# Shaping a minibinder against Mediator subunit 31

The target is Mediator of RNA polymerase II transcription subunit 31 from Apansporoblastina, or possibly one domain of it: MSDQSSQFEKDLEFIQLLCNPDYIRWLFNKNYFANKAFVEYLNYLKYFKDKKYKLFLLYPQSIKILDILCEENIEEKLIKEEFYNELKETQILLWRNRMTN

The starting design is a 93-residue minibinder: SEEERKRALRIASEAKVRELQEALERFRAQGGNYSKDEVAAAKQDVVAAMKEIMRALLAGDDDDSSSDLDKELKDLYAQLRDLHLGFMALLNN

Co-folded model of the target and the binder:
Amino acid sequence: MSDQSSQFEKDLEFIQLLCNPDYIRWLFNKNYFANKAFVEYLNYLKYFKDKKYKLFLLYPQSIKILDILCEENIEEKLIKEEFYNELKETQILLWRNRMTN
Amino acid sequence: SEEERKRALRIASEAKVRELQEALERFRAQGGNYSKDEVAAAKQDVVAAMKEIMRALLAGDDDDSSSDLDKELKDLYAQLRDLHLGFMALLNN
């Protein structure tokens, strides 16, 4: 059953939220990364790498974050507060670079 | 027709982009005294306009063709994306 436009809009909204480290922490605290269906959904979202869909991303770095979140040992990284601090610092730098150029 | 819909959307989107650009400039001129509720409302208008263009570009056949209309819609989408970032900067200030 194709609900593709509605599902695409939900996918787009979700992948953009992954740029927020507090949202990632929330997902981890709710045990989403231990859920196989959720991990499969993250891998499914890699279709945003296709040029046709990539153009709609507000934050192109969402794709890099998605790849990090799909790594096999990600739960070990998500325990560490340093992970979220590093993501936050990276977002600030990328945002500043976009504003200046 | 789909092409007629896209032409109408281009015209509406151009007007909306112009309106939102002017709003962003007005907010910036207020030196931080702008209403965050009003900025958030303008951001929602940007999001709505982006969604309309997105739906139009995805609804057509996958014609990666260089139709001028598709190129104009993609350019307007990019302008709306920049406006979104501009309003977000005001909300995070």

The site includes target F8, E9, L12, Y53, L55, F56, W95, R98 and M99 in helices, and L57, L58 and Y59 in a loop. The binder's helix 2 faces target F8, E9 and F56, while its helix 3 runs from target F56 across the loop to W95 and M99.

Every structure and outcome here is computed, and none has been tested by experiment. Each trial starts from the running best, and replacements are always in the binder.

## The target loop and its neighbours

Q: How would you describe the impact of L85K on predicted binding?

A: Negative, most likely. In helix 3, leucine packs against target L58, Y59 and R98. Lysine keeps only R98 and brings a like charge close to it, so lost packing and repulsion probably both count.

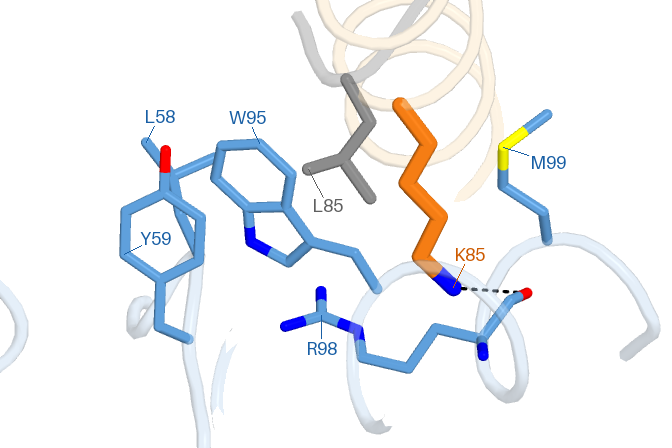
L85K is shown with the old side chain in gray, the new in orange, and target residues including L58, Y59 and R98 in blue. Only one of the repeated predictions is pictured each time, with dashes for its possible hydrogen bonds; the text follows the consensus of the predictions, so the two can differ.

Q: Is the effect of L57Q on modelled affinity enhancing, neutral or detrimental?

A: Detrimental. This helix 2 leucine rests on target F56, and with glutamine no reliable pose emerges. A long polar side chain may be a poor partner for that ring.

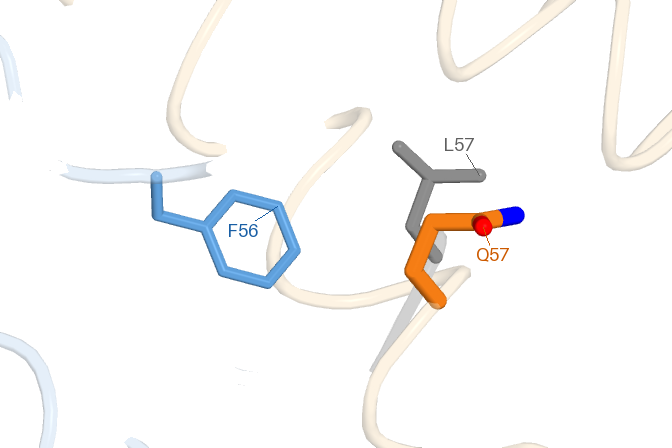
L57Q is shown beside target F56.

Q: After R81Q, is the binder predicted to bind more or less avidly?

A: More avidly, it seems, and this becomes the running best. Arginine in helix 3 hydrogen-bonds to the target L55 backbone but lies near positive R98. Glutamine bonds to the backbone of target F56 and L57 and still packs on target L58. Binder D82 gains a salt bridge to R98, plausibly because the neighbouring positive charge is gone.

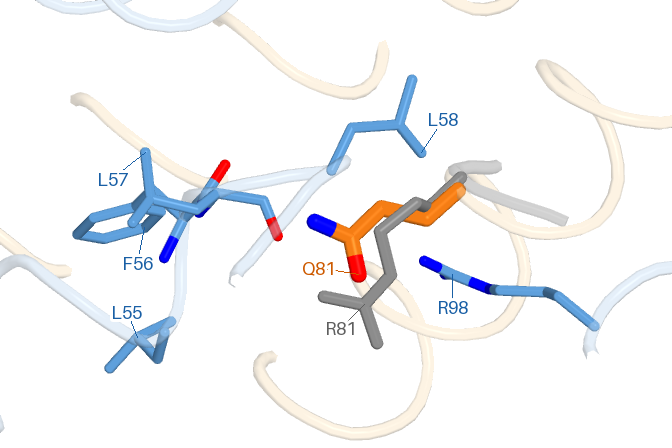
R81Q is shown with target L55 to L58 and R98.

Q: Tell me if D62A, Y77F, M88L and A89N together compromise predicted binding.

A: Yes, severely, and no dependable pose remains. Y77F removes the hydroxyl that likely bonds to the target F56 backbone, and A89N puts a polar group by target W95. Binder D62 and M88 have little contact to lose, but no single replacement can be blamed.

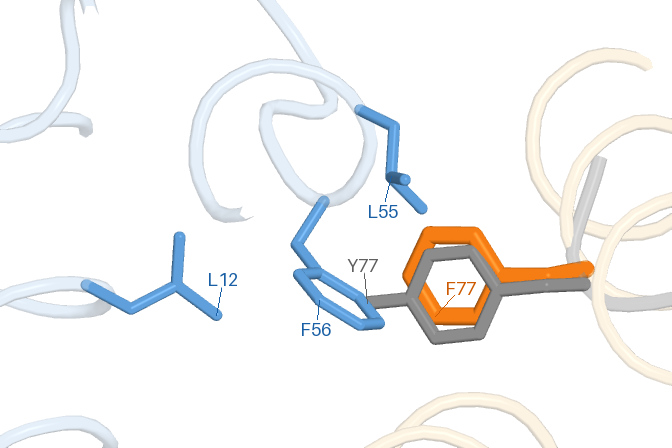
Y77F is shown with target L12, L55 and F56.

Q: Do D62P and Q81R leave modelled binding intact?

A: No, they impair it. The loop proline only grazes target K52 and Y53. Arginine trades glutamine's backbone bonds for one to target L55, and the bridge from binder D82 to target R98 disappears. That mirrors the earlier result at 81, though proline may contribute.

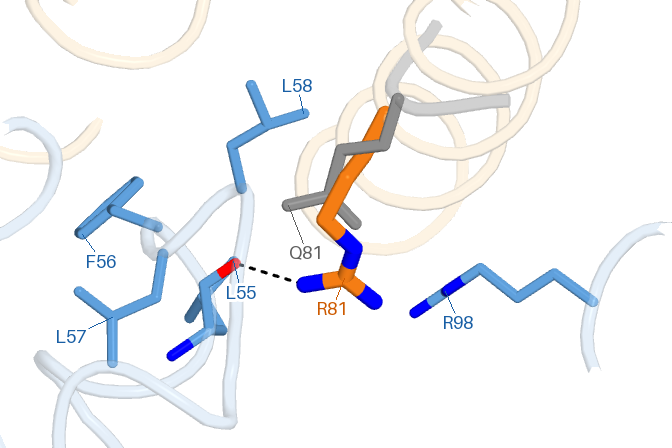
Q81R is shown with target L55 to L58 and R98.

Q: Predict the consequence of N33D and L85Y for target engagement.

A: Probably stronger engagement, and both are carried forward. Tyrosine keeps leucine's contacts with target L58, Y59, W95 and R98, reaches M99, and hydrogen-bonds to the L58 backbone. Loop position 33 makes no lasting contact either way, so the ring is the likelier cause, though it is not tested alone here.

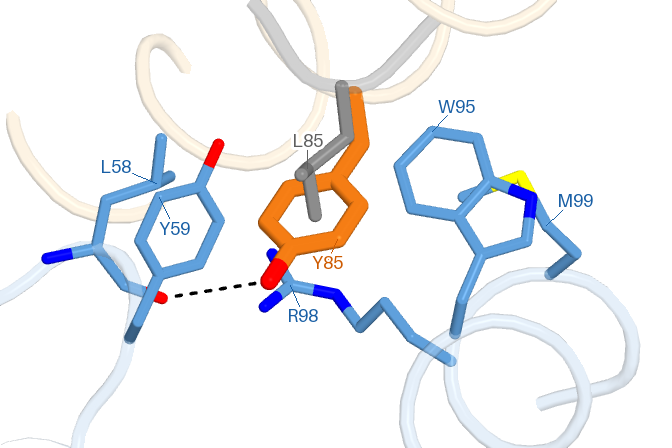
L85Y is shown among target L58, Y59, W95, R98 and M99.

## Charged contacts and the W95 patch

Q: What impact do M54E, R55I, D62N and D82S have on predicted binding?

A: Strongly negative, most likely, with no trustworthy pose. Binder R55, D62 and D82 give up the charges that pair with target E9, K52 and R98. Glutamate at 54 also puts an acid where methionine packs on target F8, E9 and F56. Any of these could hurt.

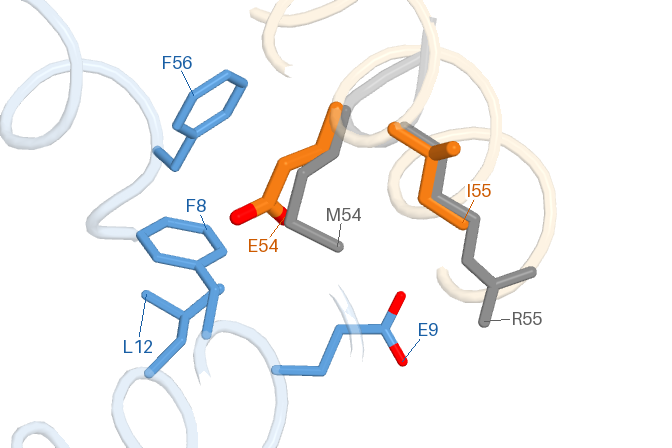
M54E and R55I are overlaid on the earlier design's pose beside target F8, E9, L12 and F56.

Q: Classify the effect of M54R, L57T, H84Y and Y85F on modelled affinity: enhancing, neutral or detrimental?

A: Enhancing, and all four enter the running best. R54 takes over the salt bridge to target E9 from binder R55 and packs on target L12 and F56, a fitting use of a charged tip on a greasy stem. T57 only brushes target F56, while Y84, like histidine, lies against target L58. F85 gives up the backbone bond but keeps all of tyrosine's packing. The credit cannot be divided.

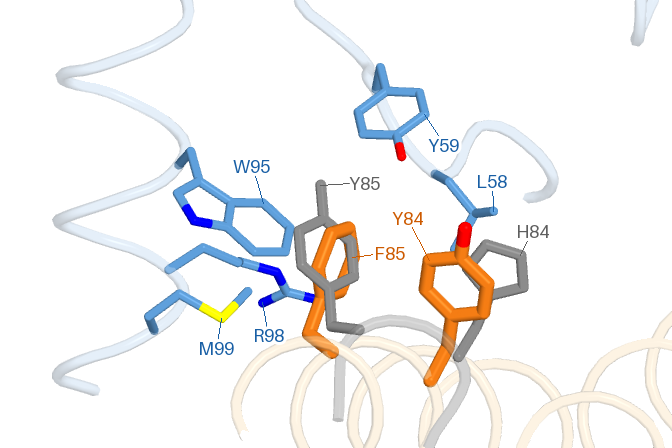
Y85F and H84Y are shown with target L58, Y59, W95, R98 and M99.

Q: After D37A and F85Y, is the binder expected to bind more or less avidly?

A: Much less avidly, it seems. Position 37 in helix 2 stays out of steady contact. Y85 hydrogen-bonds to target R98 and the L58 backbone but packs only on R98, losing L58, Y59, W95 and M99. Binder Y84 gains a bond to target Y59, while binder D82 loses its bridge. The new bonds apparently do not make up for these losses.

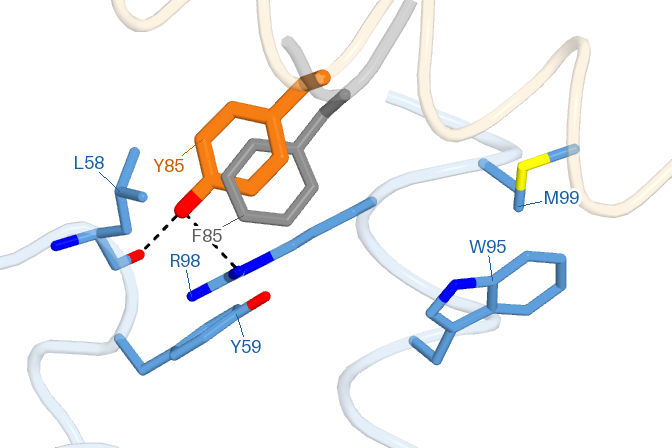
F85Y is shown among target L58, Y59, W95, R98 and M99.

Q: Tell me if R54K, K74D, Y77R and D82A compromise predicted binding.

A: Yes, badly, and the pose becomes uncertain. Lysine keeps the charge at 54, but binder K74 and Y77, which pack on target L55 and F56, change character, and alanine cannot pair with target R98. Their separate costs are unknown.

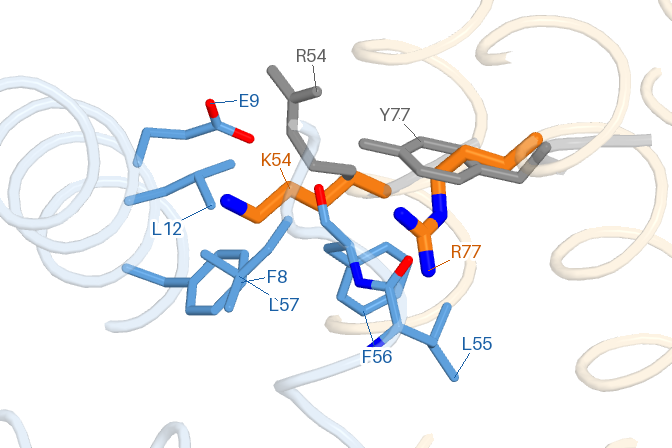
R54K and Y77R are laid onto the earlier design's pose near target E9, L55 and F56.

Q: Do K51R, R54M, Y84R and F85L leave modelled binding intact?

A: No, they impair it greatly, leaving no credible pose. Both replacements near target E9 alter existing contacts, with methionine unable to form the salt bridge, and both rings on target L58 go. M54 and L85 are workable in the starting design, so the combination may be what matters.

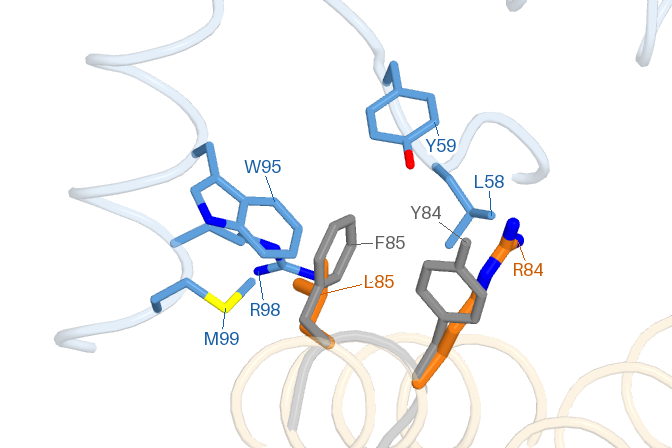
F85L and Y84R are laid onto the earlier design's pose near target L58, Y59 and W95.

Q: Predict the consequence of F85Y alone for target engagement.

A: Probably much weaker engagement. Tyrosine bonds to the target L58 backbone but loses all of phenylalanine's packing, and binder Y84 again bonds to target Y59. Here one added hydroxyl accounts for the loss. Since Y85 packs well in an earlier design, its fit seems to depend on the surrounding residues.

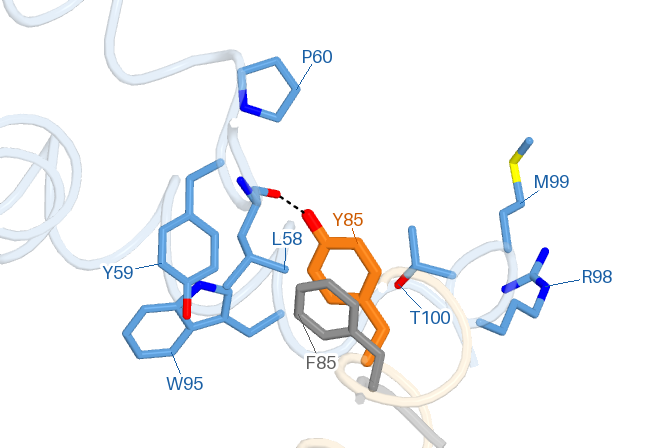
F85Y is shown with target L58, Y59, P60, W95 and R98.

## Packing around target F56 and L58

Q: How would you describe the impact of R54H, K74I, Y84S and F85Q on predicted binding?

A: Very negative, most likely, and no pose is convincing. Histidine is a shorter, mostly neutral partner for target E9, and isoleucine changes the contact with target L55. Serine and glutamine replace the rings on target L58 with polar groups. The damage may well be shared.

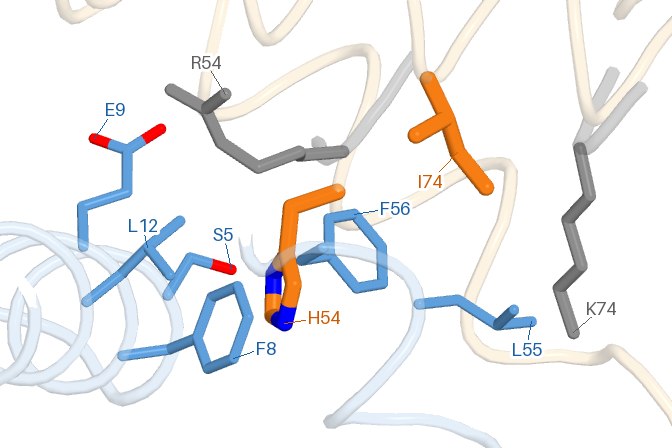
R54H and K74I are shown with target E9, L12, L55 and F56.

Q: Are M50S, R54F, Y84G and A89L enhancing, neutral or detrimental for modelled affinity?

A: Strongly detrimental, with no reliable pose. Binder M50 and Y84 both cover target L58, which serine and glycine are probably too small to do. Phenylalanine cannot pair with target E9, and leucine may crowd target M99.

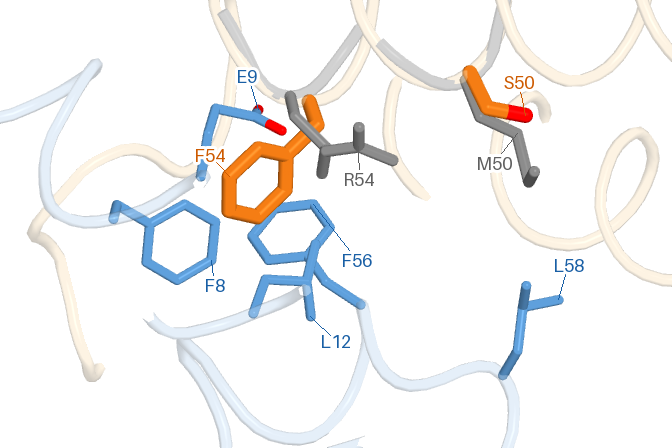
R54F and M50S are overlaid on the earlier design's pose near target E9, F56 and L58.

Q: After M50I and Y77M, is the binder predicted to bind more or less avidly?

A: Far less avidly, it seems, and its placement is uncertain. Both new residues are hydrophobic, but methionine lacks the ring and hydroxyl that Y77 offers target F56, and branched isoleucine may fit target L58 poorly. Neither is tested alone.

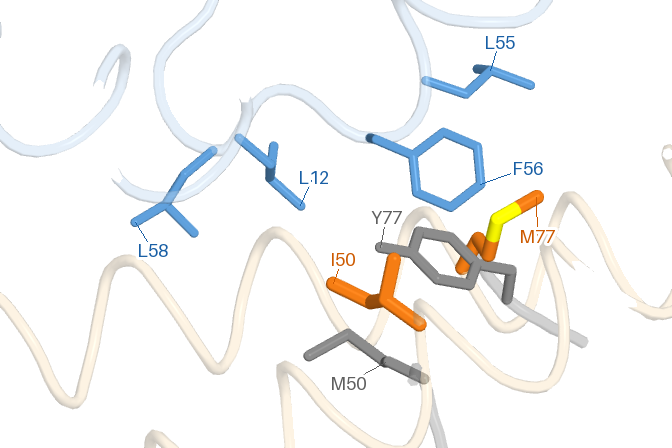
Y77M and M50I are shown with target L12, L55, F56 and L58.

Q: Tell me if L58W and M88L compromise expected binding.

A: Yes, heavily, and no firm pose results. Binder L58 nestles among target F8, Y53 and F56, where tryptophan may be too bulky. Leucine at 88 could also disturb methionine's packing on target W95.

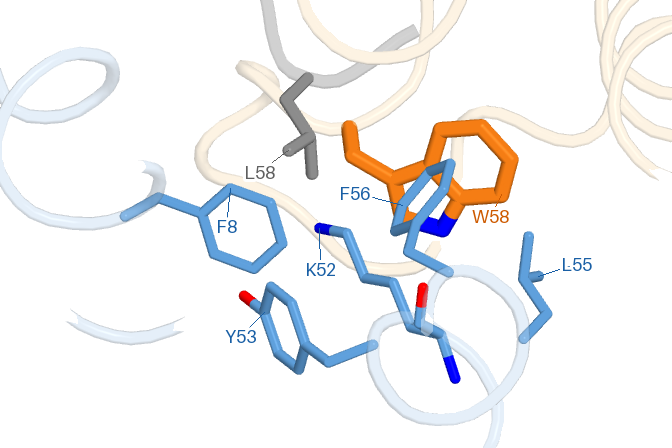
L58W is laid onto the earlier design's pose among target F8, Y53 and F56.

Q: Do T57L, D61G, Q81R and F85Y leave predicted binding intact?

A: Yes, essentially untouched, so the running best stays. Leucine restores packing on target F56, and the loop glycine grazes target K52. R81 loses the bond to the target L57 backbone, binder D82 loses its bridge, and Y85 bonds to the target L58 backbone but packs only on R98. Something offsets the cost of F85Y, though the contacts do not settle what.

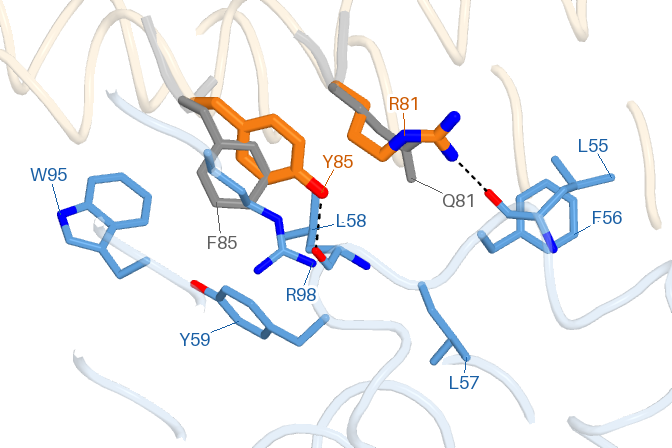
F85Y and Q81R are shown with target L55 to Y59, W95 and R98.

## What this target wants

The overall best carries N33D, M54R, L57T, R81Q, H84Y and L85F. It is predicted to bind far better than the start, with a confidently modelled interface: SEEERKRALRIASEAKVRELQEALERFRAQGGDYSKDEVAAAKQDVVAAMKEIRRATLAGDDDDSSSDLDKELKDLYAQLQDLYFGFMALLNN

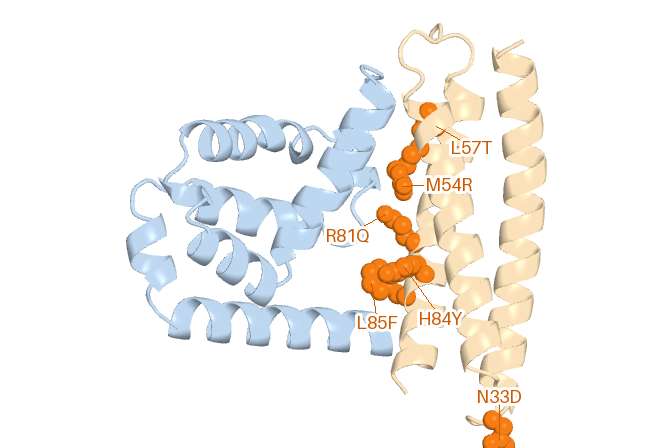
The final complex shows the target in pale blue, the binder in pale orange, and side chains that differ from the start as orange spheres.

The predictions favor a ring at binder position 85 that spans target L58, Y59, W95, R98 and M99. Phenylalanine does this in the best design, while tyrosine depends on its setting. They also favor neutral glutamine at 81, bonding to the target backbone, with D82 paired to target R98.

On helix 2, the favored design has arginine at 54 for target E9 and leucine at 58 for target F8, Y53 and F56. Binder Y77 supplies a ring and a backbone bond at target F56, M50 and Y84 cover target L58, and M88 rests on target W95. These preferences come from grouped replacements and are less certain.

The predictions argue against positive charge near target R98, glutamine at binder 57, and trading broad packing for a hydrogen bond. More tentatively, they discourage an acid at binder 54, extra bulk at binder 58, and stripping away several salt bridges at once.